# Shaping a nanobody to a DUF924 protein

How do you grip a surface where aromatic rings and greasy side chains sit among charges of both signs? A binder has to cover the oily patches while compensating polar groups for the water they lose. That is the problem posed by our target, a DUF924 domain-containing protein from Colwelliaceae. Every structure and binding effect here is computed rather than measured.

The target: MDKNINVIIDFWFGKIEQELSAAKKNQLWYLSTAQDDATITRQFEHLYERALQGQLNCWSETAKGTMALIIVLDQLPRNMYRGTDKAFKSDHLALQYCLLGLAKGYDKQLSLVERSFFYHPLEHAEDINMQQRCVVEFQRLQQEYQGEKQRQFIRSSLEFAKLHLDIIEQFGRFPYRNQVLGRVSTAEEIEFIEKGVNFGQTRN

The starting nanobody: QVQLQESGGGLVQPGGSLRLSCAASGDISKIRALGWYRQSPGKQRELVATIVSFGTTDHVYSVKGRFTISRENAKNAWYLQMNSLKPEDTGVYYCHAVFTKEYDSWGQGTQVTVSS

Structure prediction before any mutation:
Amino acid sequence: MDKNINVIIDFWFGKIEQELSAAKKNQLWYLSTAQDDATITRQFEHLYERALQGQLNCWSETAKGTMALIIVLDQLPRNMYRGTDKAFKSDHLALQYCLLGLAKGYDKQLSLVERSFFYHPLEHAEDINMQQRCVVEFQRLQQEYQGEKQRQFIRSSLEFAKLHLDIIEQFGRFPYRNQVLGRVSTAEEIEFIEKGVNFGQTRN
Amino acid sequence: QVQLQESGGGLVQPGGSLRLSCAASGDISKIRALGWYRQSPGKQRELVATIVSFGTTDHVYSVKGRFTISRENAKNAWYLQMNSLKPEDTGVYYCHAVFTKEYDSWGQGTQVTVSS
Repeated sequence: MDKNINVIIDFWFGKIEQELSAAKKNQLWYLSTAQDDATITRQFEHLYERALQGQLNCWSETAKGTMALIIVLDQLPRNMYRGTDKAFKSDHLALQYCLLGLAKGYDKQLSLVERSFFYHPLEHAEDINMQQRCVVEFQRLQQEYQGEKQRQFIRSSLEFAKLHLDIIEQFGRFPYRNQVLGRVSTAEEIEFIEKGVNFGQTRN
Repeated sequence: QVQLQESGGGLVQPGGSLRLSCAASGDISKIRALGWYRQSPGKQRELVATIVSFGTTDHVYSVKGRFTISRENAKNAWYLQMNSLKPEDTGVYYCHAVFTKEYDSWGQGTQVTVSS
């Protein structure tokens, strides 16, 4: 096992107890600072470049290696290249590793918190079929875990998966990516961006 | 971007209290995180308090025990209650909402000045 696999997993998830990371990891995941982004770049950008070039494909032969590839290709670019189109450049490759791992049952070898990020490439795809698959995977998790905190985590994850599905059902893409991707927004997309996730109120 | 507007800042004597409010133009019931940050003179913007969604409950964190964050989804608003204010609390306070990792909004900031 390449030592970098464990380094990436330990960095992103920290200690996993009762299937979950410590609640403070949400700060890294969703409230990362410029210092966090700089640390990620310094530590992991060279691995990202190798993964992008296919040089780490052998990691995909295990569940943990596939999880690490997904973090490197799906999550870390959003930190390293924040506010640019490069943040999304490797999403397709992360999705390929996610789908490969799903076909091999690799997600089922992982803890709950790891599984939730295993499915994020589906959630990030501007593709209705991938969005529907993501919802199905989180719905299945509801049947597999009985702990109260675990069920709360799954319910939240499913809610956000359904939110992403709703956006793709309505627009076929994520409108908040339009500016950095050089895509012209429609009037409906502009309204969505300005109103957030509440979009039932302002149709002509 | 979802528009965020702070209110409730101002001049207050040491030991006093202020309640900051953030009003959002959009629905905040489905968010990853809500927060308050401040930028003191000559310093970088720093976290003051957050609410992070965890299932059907919220995980609340505040850097100082004198400060309390709360939310009111029906009003699309959240608040920072600041008690026992000190001169070092002087700064510009910003509200922040994270809807997804790729989609967040900041307010324009409100000045808080703690001075005799």

Numbering runs sequentially along each chain, without an antibody scheme, and residues are the binder's unless labelled as the target's. Each trial is compared with the parent sequence, the best design so far.

## Trial 1: T100→H

We begin in CDR3, where T100→H gives a predicted loss. Threonine rests against target H164, while histidine instead meets target Y176 and hydrogen-bonds to it. The new bond apparently does not repay the change in fit.

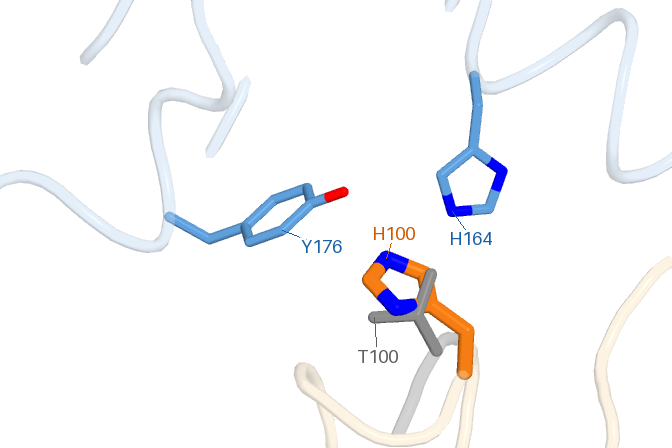
T100→H beside target H164 and Y176, with the old side chain gray, the new one orange and target residues blue. These views use one predicted model apiece and draw its polar contacts as dashes; the text counts only contacts that most of the models share.

## Trial 2: R32→Y and Y103→V

With R32→Y in CDR1 and Y103→V in CDR3, predicted binding is much weaker. Y32 still lies against target Y30 and F160 but lacks arginine's hydrogen bond to the former. V103 keeps only target Y176, giving up target I193 and G196. Either swap could be responsible.

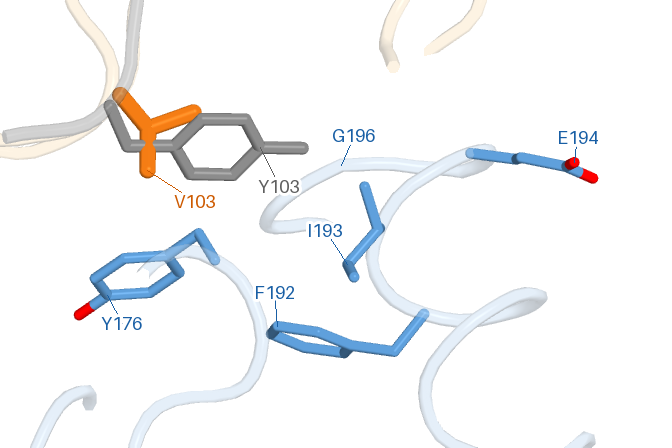
Y103→V with target Y176, I193 and G196.

## Trial 3: G55→R

G55→R, in CDR2, is expected to hurt. Glycine grazes target Q152 and S156, whereas arginine forms a salt bridge with target E159. However, neighboring F54 leaves target F153, which may outweigh the new charge pair.

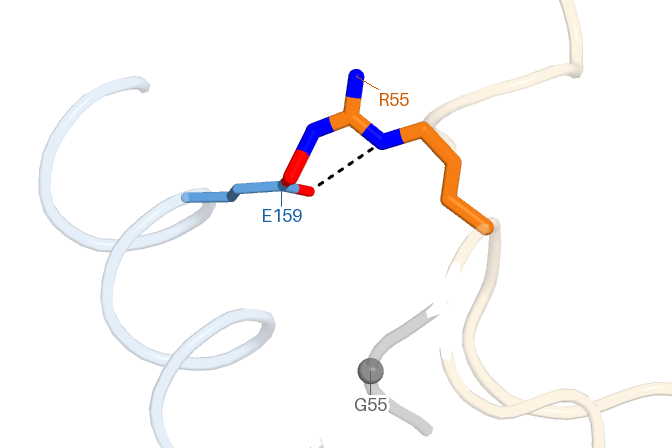
G55→R near target E159, with the old binder overlaid on the new pose.

## Trial 4: G26→Q and F99→H

Combining G26→Q in CDR1 with F99→H in CDR3 is inferior by the score. Q26 only skims the target, H99 trades a faint touch on target F160 for packing against target V197, and T57 gains a hydrogen bond to target Q152. These contacts don't explain the loss.

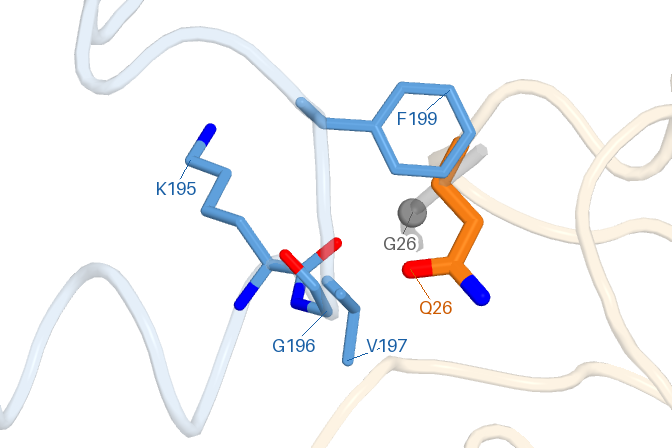
G26→Q alongside target K195, G196, V197 and F199.

## Trial 5: R32→K and T50→K

R32→K in CDR1 plus T50→K in CDR2 is predicted to be severely damaging. In the parent sequence, R32 engages target Y30 and F160, and T50 meets target L31. The variant cannot be placed reliably, so we have no new contacts to interpret.

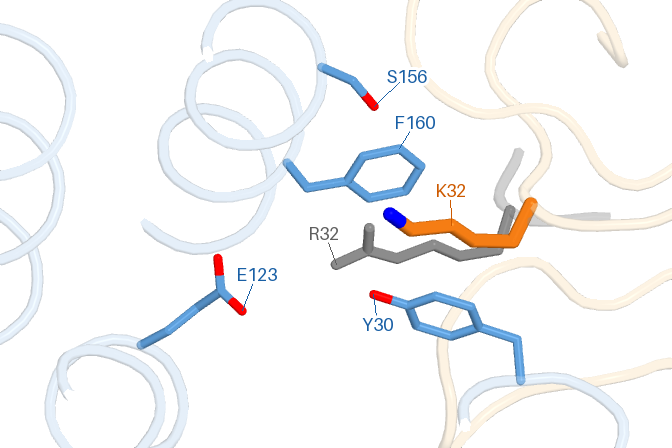
R32→K with target Y30, E123, S156 and F160.

## Trial 6: T56→V

The CDR2 swap T56→V is predicted to be tolerated. Threonine only brushes target Q152 and R155, and valine finds no lasting partner, so little seems to be at stake. The starting design remains the parent sequence.

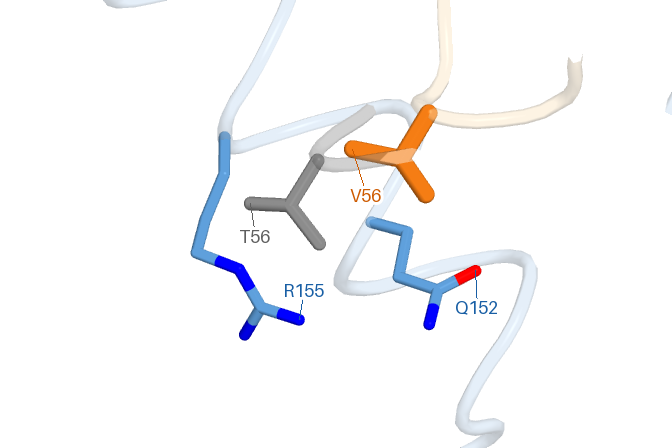
T56→V near target Q152 and R155.

## Trial 7: I31→M and F99→I

I31→M in CDR1 with F99→I in CDR3 leaves predicted binding about level. Both positions stay hydrophobic and only lightly touch the area around target F160. New backbone hydrogen bonds to target F192 and I193 bring no net benefit, and neither swap is kept.

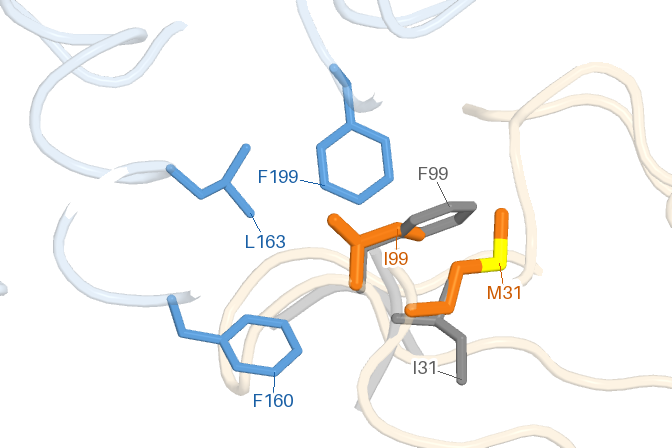
F99→I and I31→M with target F160, L163 and F199.

## Trial 8: I31→Y and K101→R

I31→Y in CDR1 with K101→R in CDR3 gives a predicted gain. Where isoleucine hardly reaches the target, Y31 lies against target V197 and hydrogen-bonds to its backbone.

R101 keeps lysine's hydrogen bonds to target Q75 and N79 and adds bonds to the backbone of target W29 and Q75. Its packing moves from target R78 to target W29 and Y30. Arginine's flat, donor-rich tip plausibly suits this polar, aromatic site, though we cannot divide the credit. Both swaps carry forward.

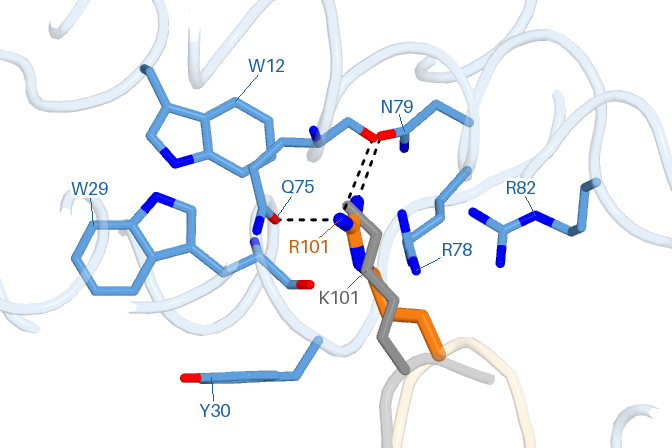
K101→R among target W29, Y30, Q75, R78 and N79.

## Trial 9: Y103→P

By the score, Y103→P in CDR3 is a draw. Proline retains target Y176 but loses tyrosine's hydrogen bonds to the backbone of target I193 and G196. The binder shifts, and V52, F54 and T100 find new contacts that may compensate. Tyrosine stays.

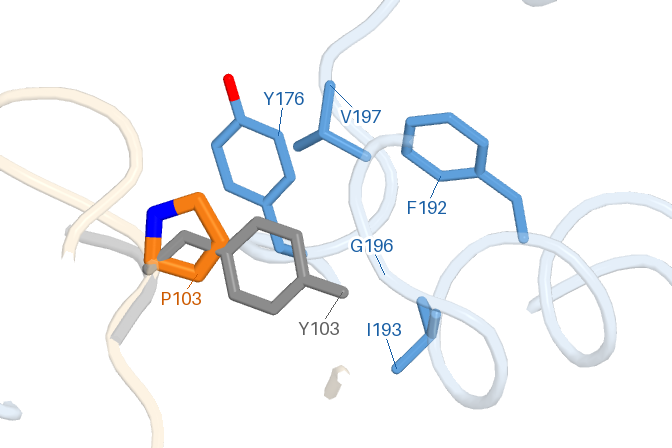
Y103→P with target Y176, I193, G196 and V197.

## Trial 10: G55→L

Back in CDR2, G55→L is expected to make little difference. Glycine scarcely meets target Q152 and S156, and leucine holds no stable contact, so its extra greasy surface seems to go unused. The parent sequence stands.

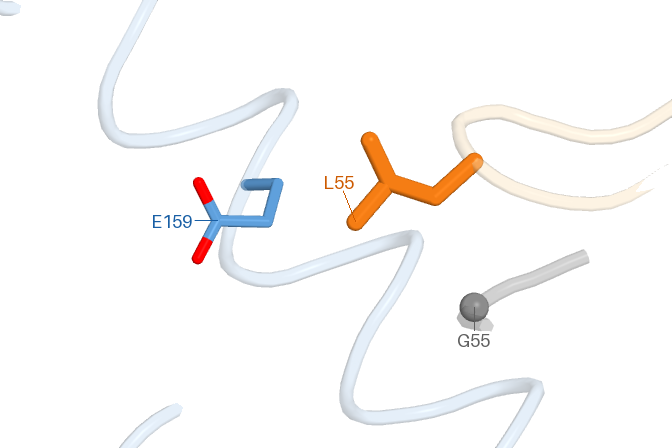
G55→L and target E159, with the old binder superimposed on the new pose.

## Trial 11: G55→W and D58→L

Together, the CDR2 swaps G55→W and D58→L are predicted to be advantageous. Tryptophan settles against target Q152, and leucine meets target A23 and K24, where aspartate has no steady partner. Elsewhere, K30 leaves target V197 for a salt bridge with target E159, and F54 gains target S156 and E159.

Covering more surface may outweigh the contacts lost at R101 and Y103, although neither swap is tested alone. Both join the parent sequence.

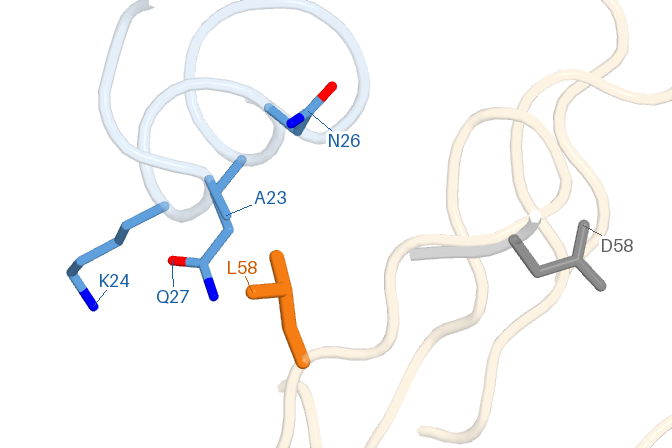
D58→L with target A23, K24, N26 and Q27, the old binder overlaid on the new pose.

## Trial 12: R32→E

A large predicted loss follows R32→E in CDR1. Glutamate still lies against target Y30 and F160 and even hydrogen-bonds to the tyrosine, so the contacts alone don't explain it. Perhaps these rings favor arginine's broad, positive group, since aromatic faces attract cations.

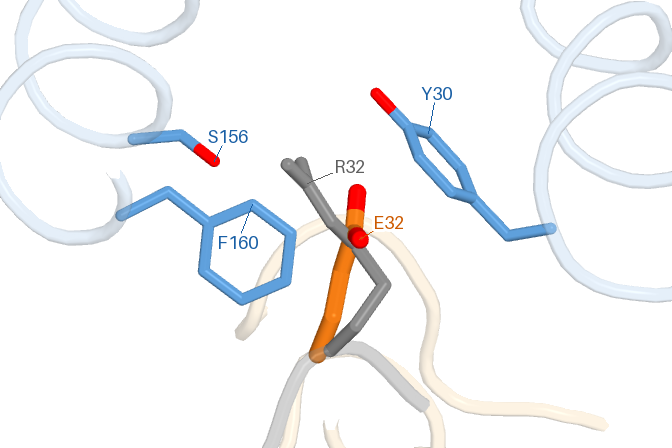
R32→E beside target Y30, S156 and F160.

## Trial 13: K30→R

With K30→R in CDR1, predicted binding is stronger. Both side chains rest on target L163, but the salt bridge moves from target E159 to target D166. The charge is unchanged, so arginine's reach and geometry probably account for the difference. This swap is kept.

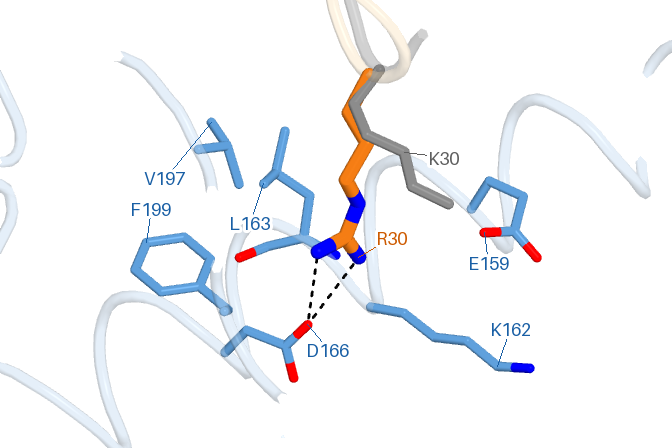
K30→R with target E159, L163 and D166.

## Trial 14: F54→Y and W55→E

The CDR2 pair F54→Y and W55→E is expected to hurt. Y54 preserves phenylalanine's packing partners. E55 hydrogen-bonds to target Q152, as tryptophan does in the current parent sequence, but no longer covers target Q152 and S156. That lost cover is a plausible cause, though the added hydroxyl could also matter.

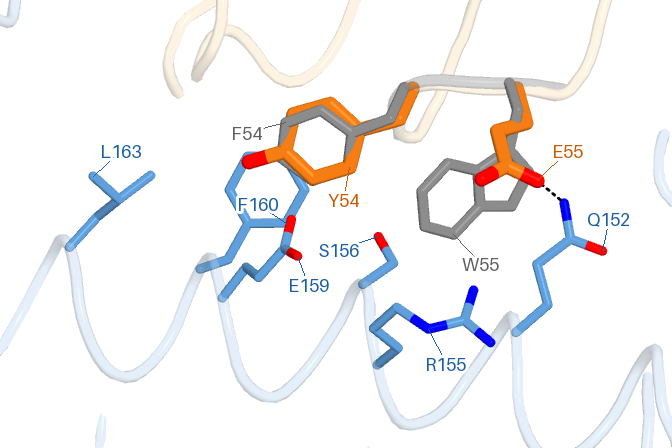
F54→Y and W55→E along target Q152, S156, E159 and F160.

## Trial 15: Y31→E and R101→Q

Y31→E in CDR1 with R101→Q in CDR3 is far inferior by the score. Y31 now touches the target only lightly, and glutamate makes no lasting contact. Q101 keeps hydrogen bonds to target W29 and Q75, but exchanges target N79 and R78 for target H124 and Y30. Glutamine may fill the site less well, or the new negative charge at 31 may be costly.

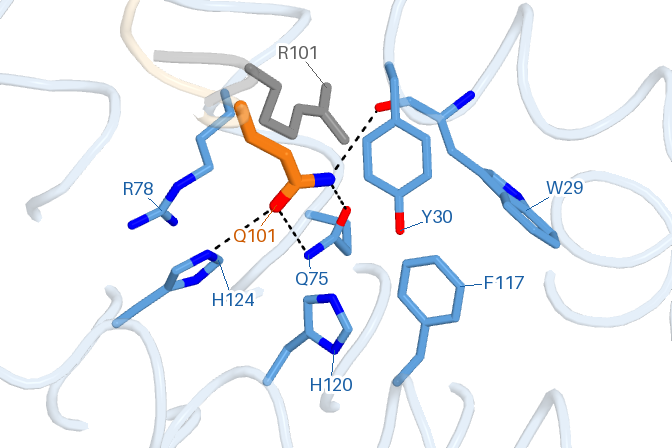
R101→Q among target W29, Y30, Q75, R78 and H124.

## Trial 16: Y31→F and Y103→S

Y31→F in CDR1 with Y103→S in CDR3 is predicted to be neutral. F31 remains peripheral, and serine keeps target Y176 while releasing target I193. New backbone hydrogen bonds, from Q1 to target I193 and from D27 to target K195, may make up the difference. Neither swap is retained.

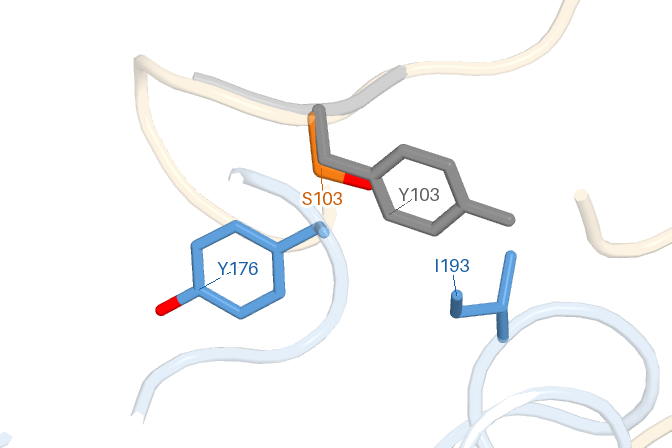
Y103→S with target Y176 and I193.

## The design with K30→R, I31→Y, G55→W, D58→L and K101→R

The best design comes from trial 13, and its predicted binding is far stronger than the start's, with a confidently modelled interface.

Its sequence: QVQLQESGGGLVQPGGSLRLSCAASGDISRYRALGWYRQSPGKQRELVATIVSFWTTLHVYSVKGRFTISRENAKNAWYLQMNSLKPEDTGVYYCHAVFTREYDSWGQGTQVTVSS

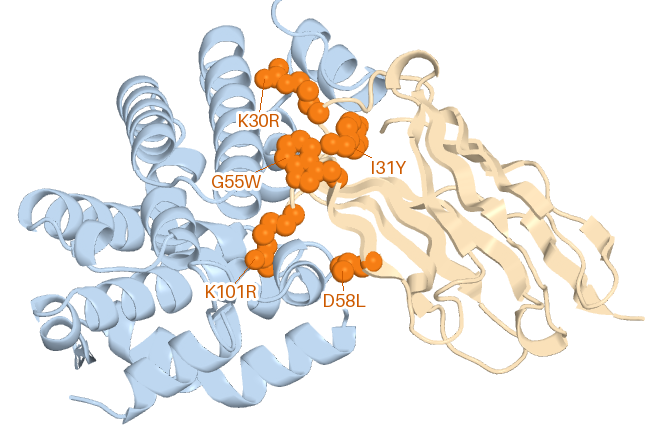
The whole final complex, with the target pale blue, the binder pale orange and side chains that differ from the start as orange spheres.

So what does this target want? The predictions favor well-placed arginines: R30 reaching target D166, R32 against target Y30 and F160, and R101 bonding to target W29, Q75 and N79. Single swaps support the first two, while the case for R101 rests on paired ones.

They also favor hydrophobic cover, with aromatic F54 and W55 along the target helix from Q152 to F160, and L58 against target A23, K24 and Q27. In the final model, F99 sits among target L163, I167 and F192, and E102, never varied, forms salt bridges with target R78 and R177. Position 103 looks more forgiving, tolerating proline, or serine alongside Y31→F.

The predictions argue against replacing R32 and against histidine at 100 or arginine at 55. More tentatively, they disfavor glutamate at 31 or 55. They also caution against judging a swap by one new hydrogen bond or salt bridge without checking what packing is lost around it.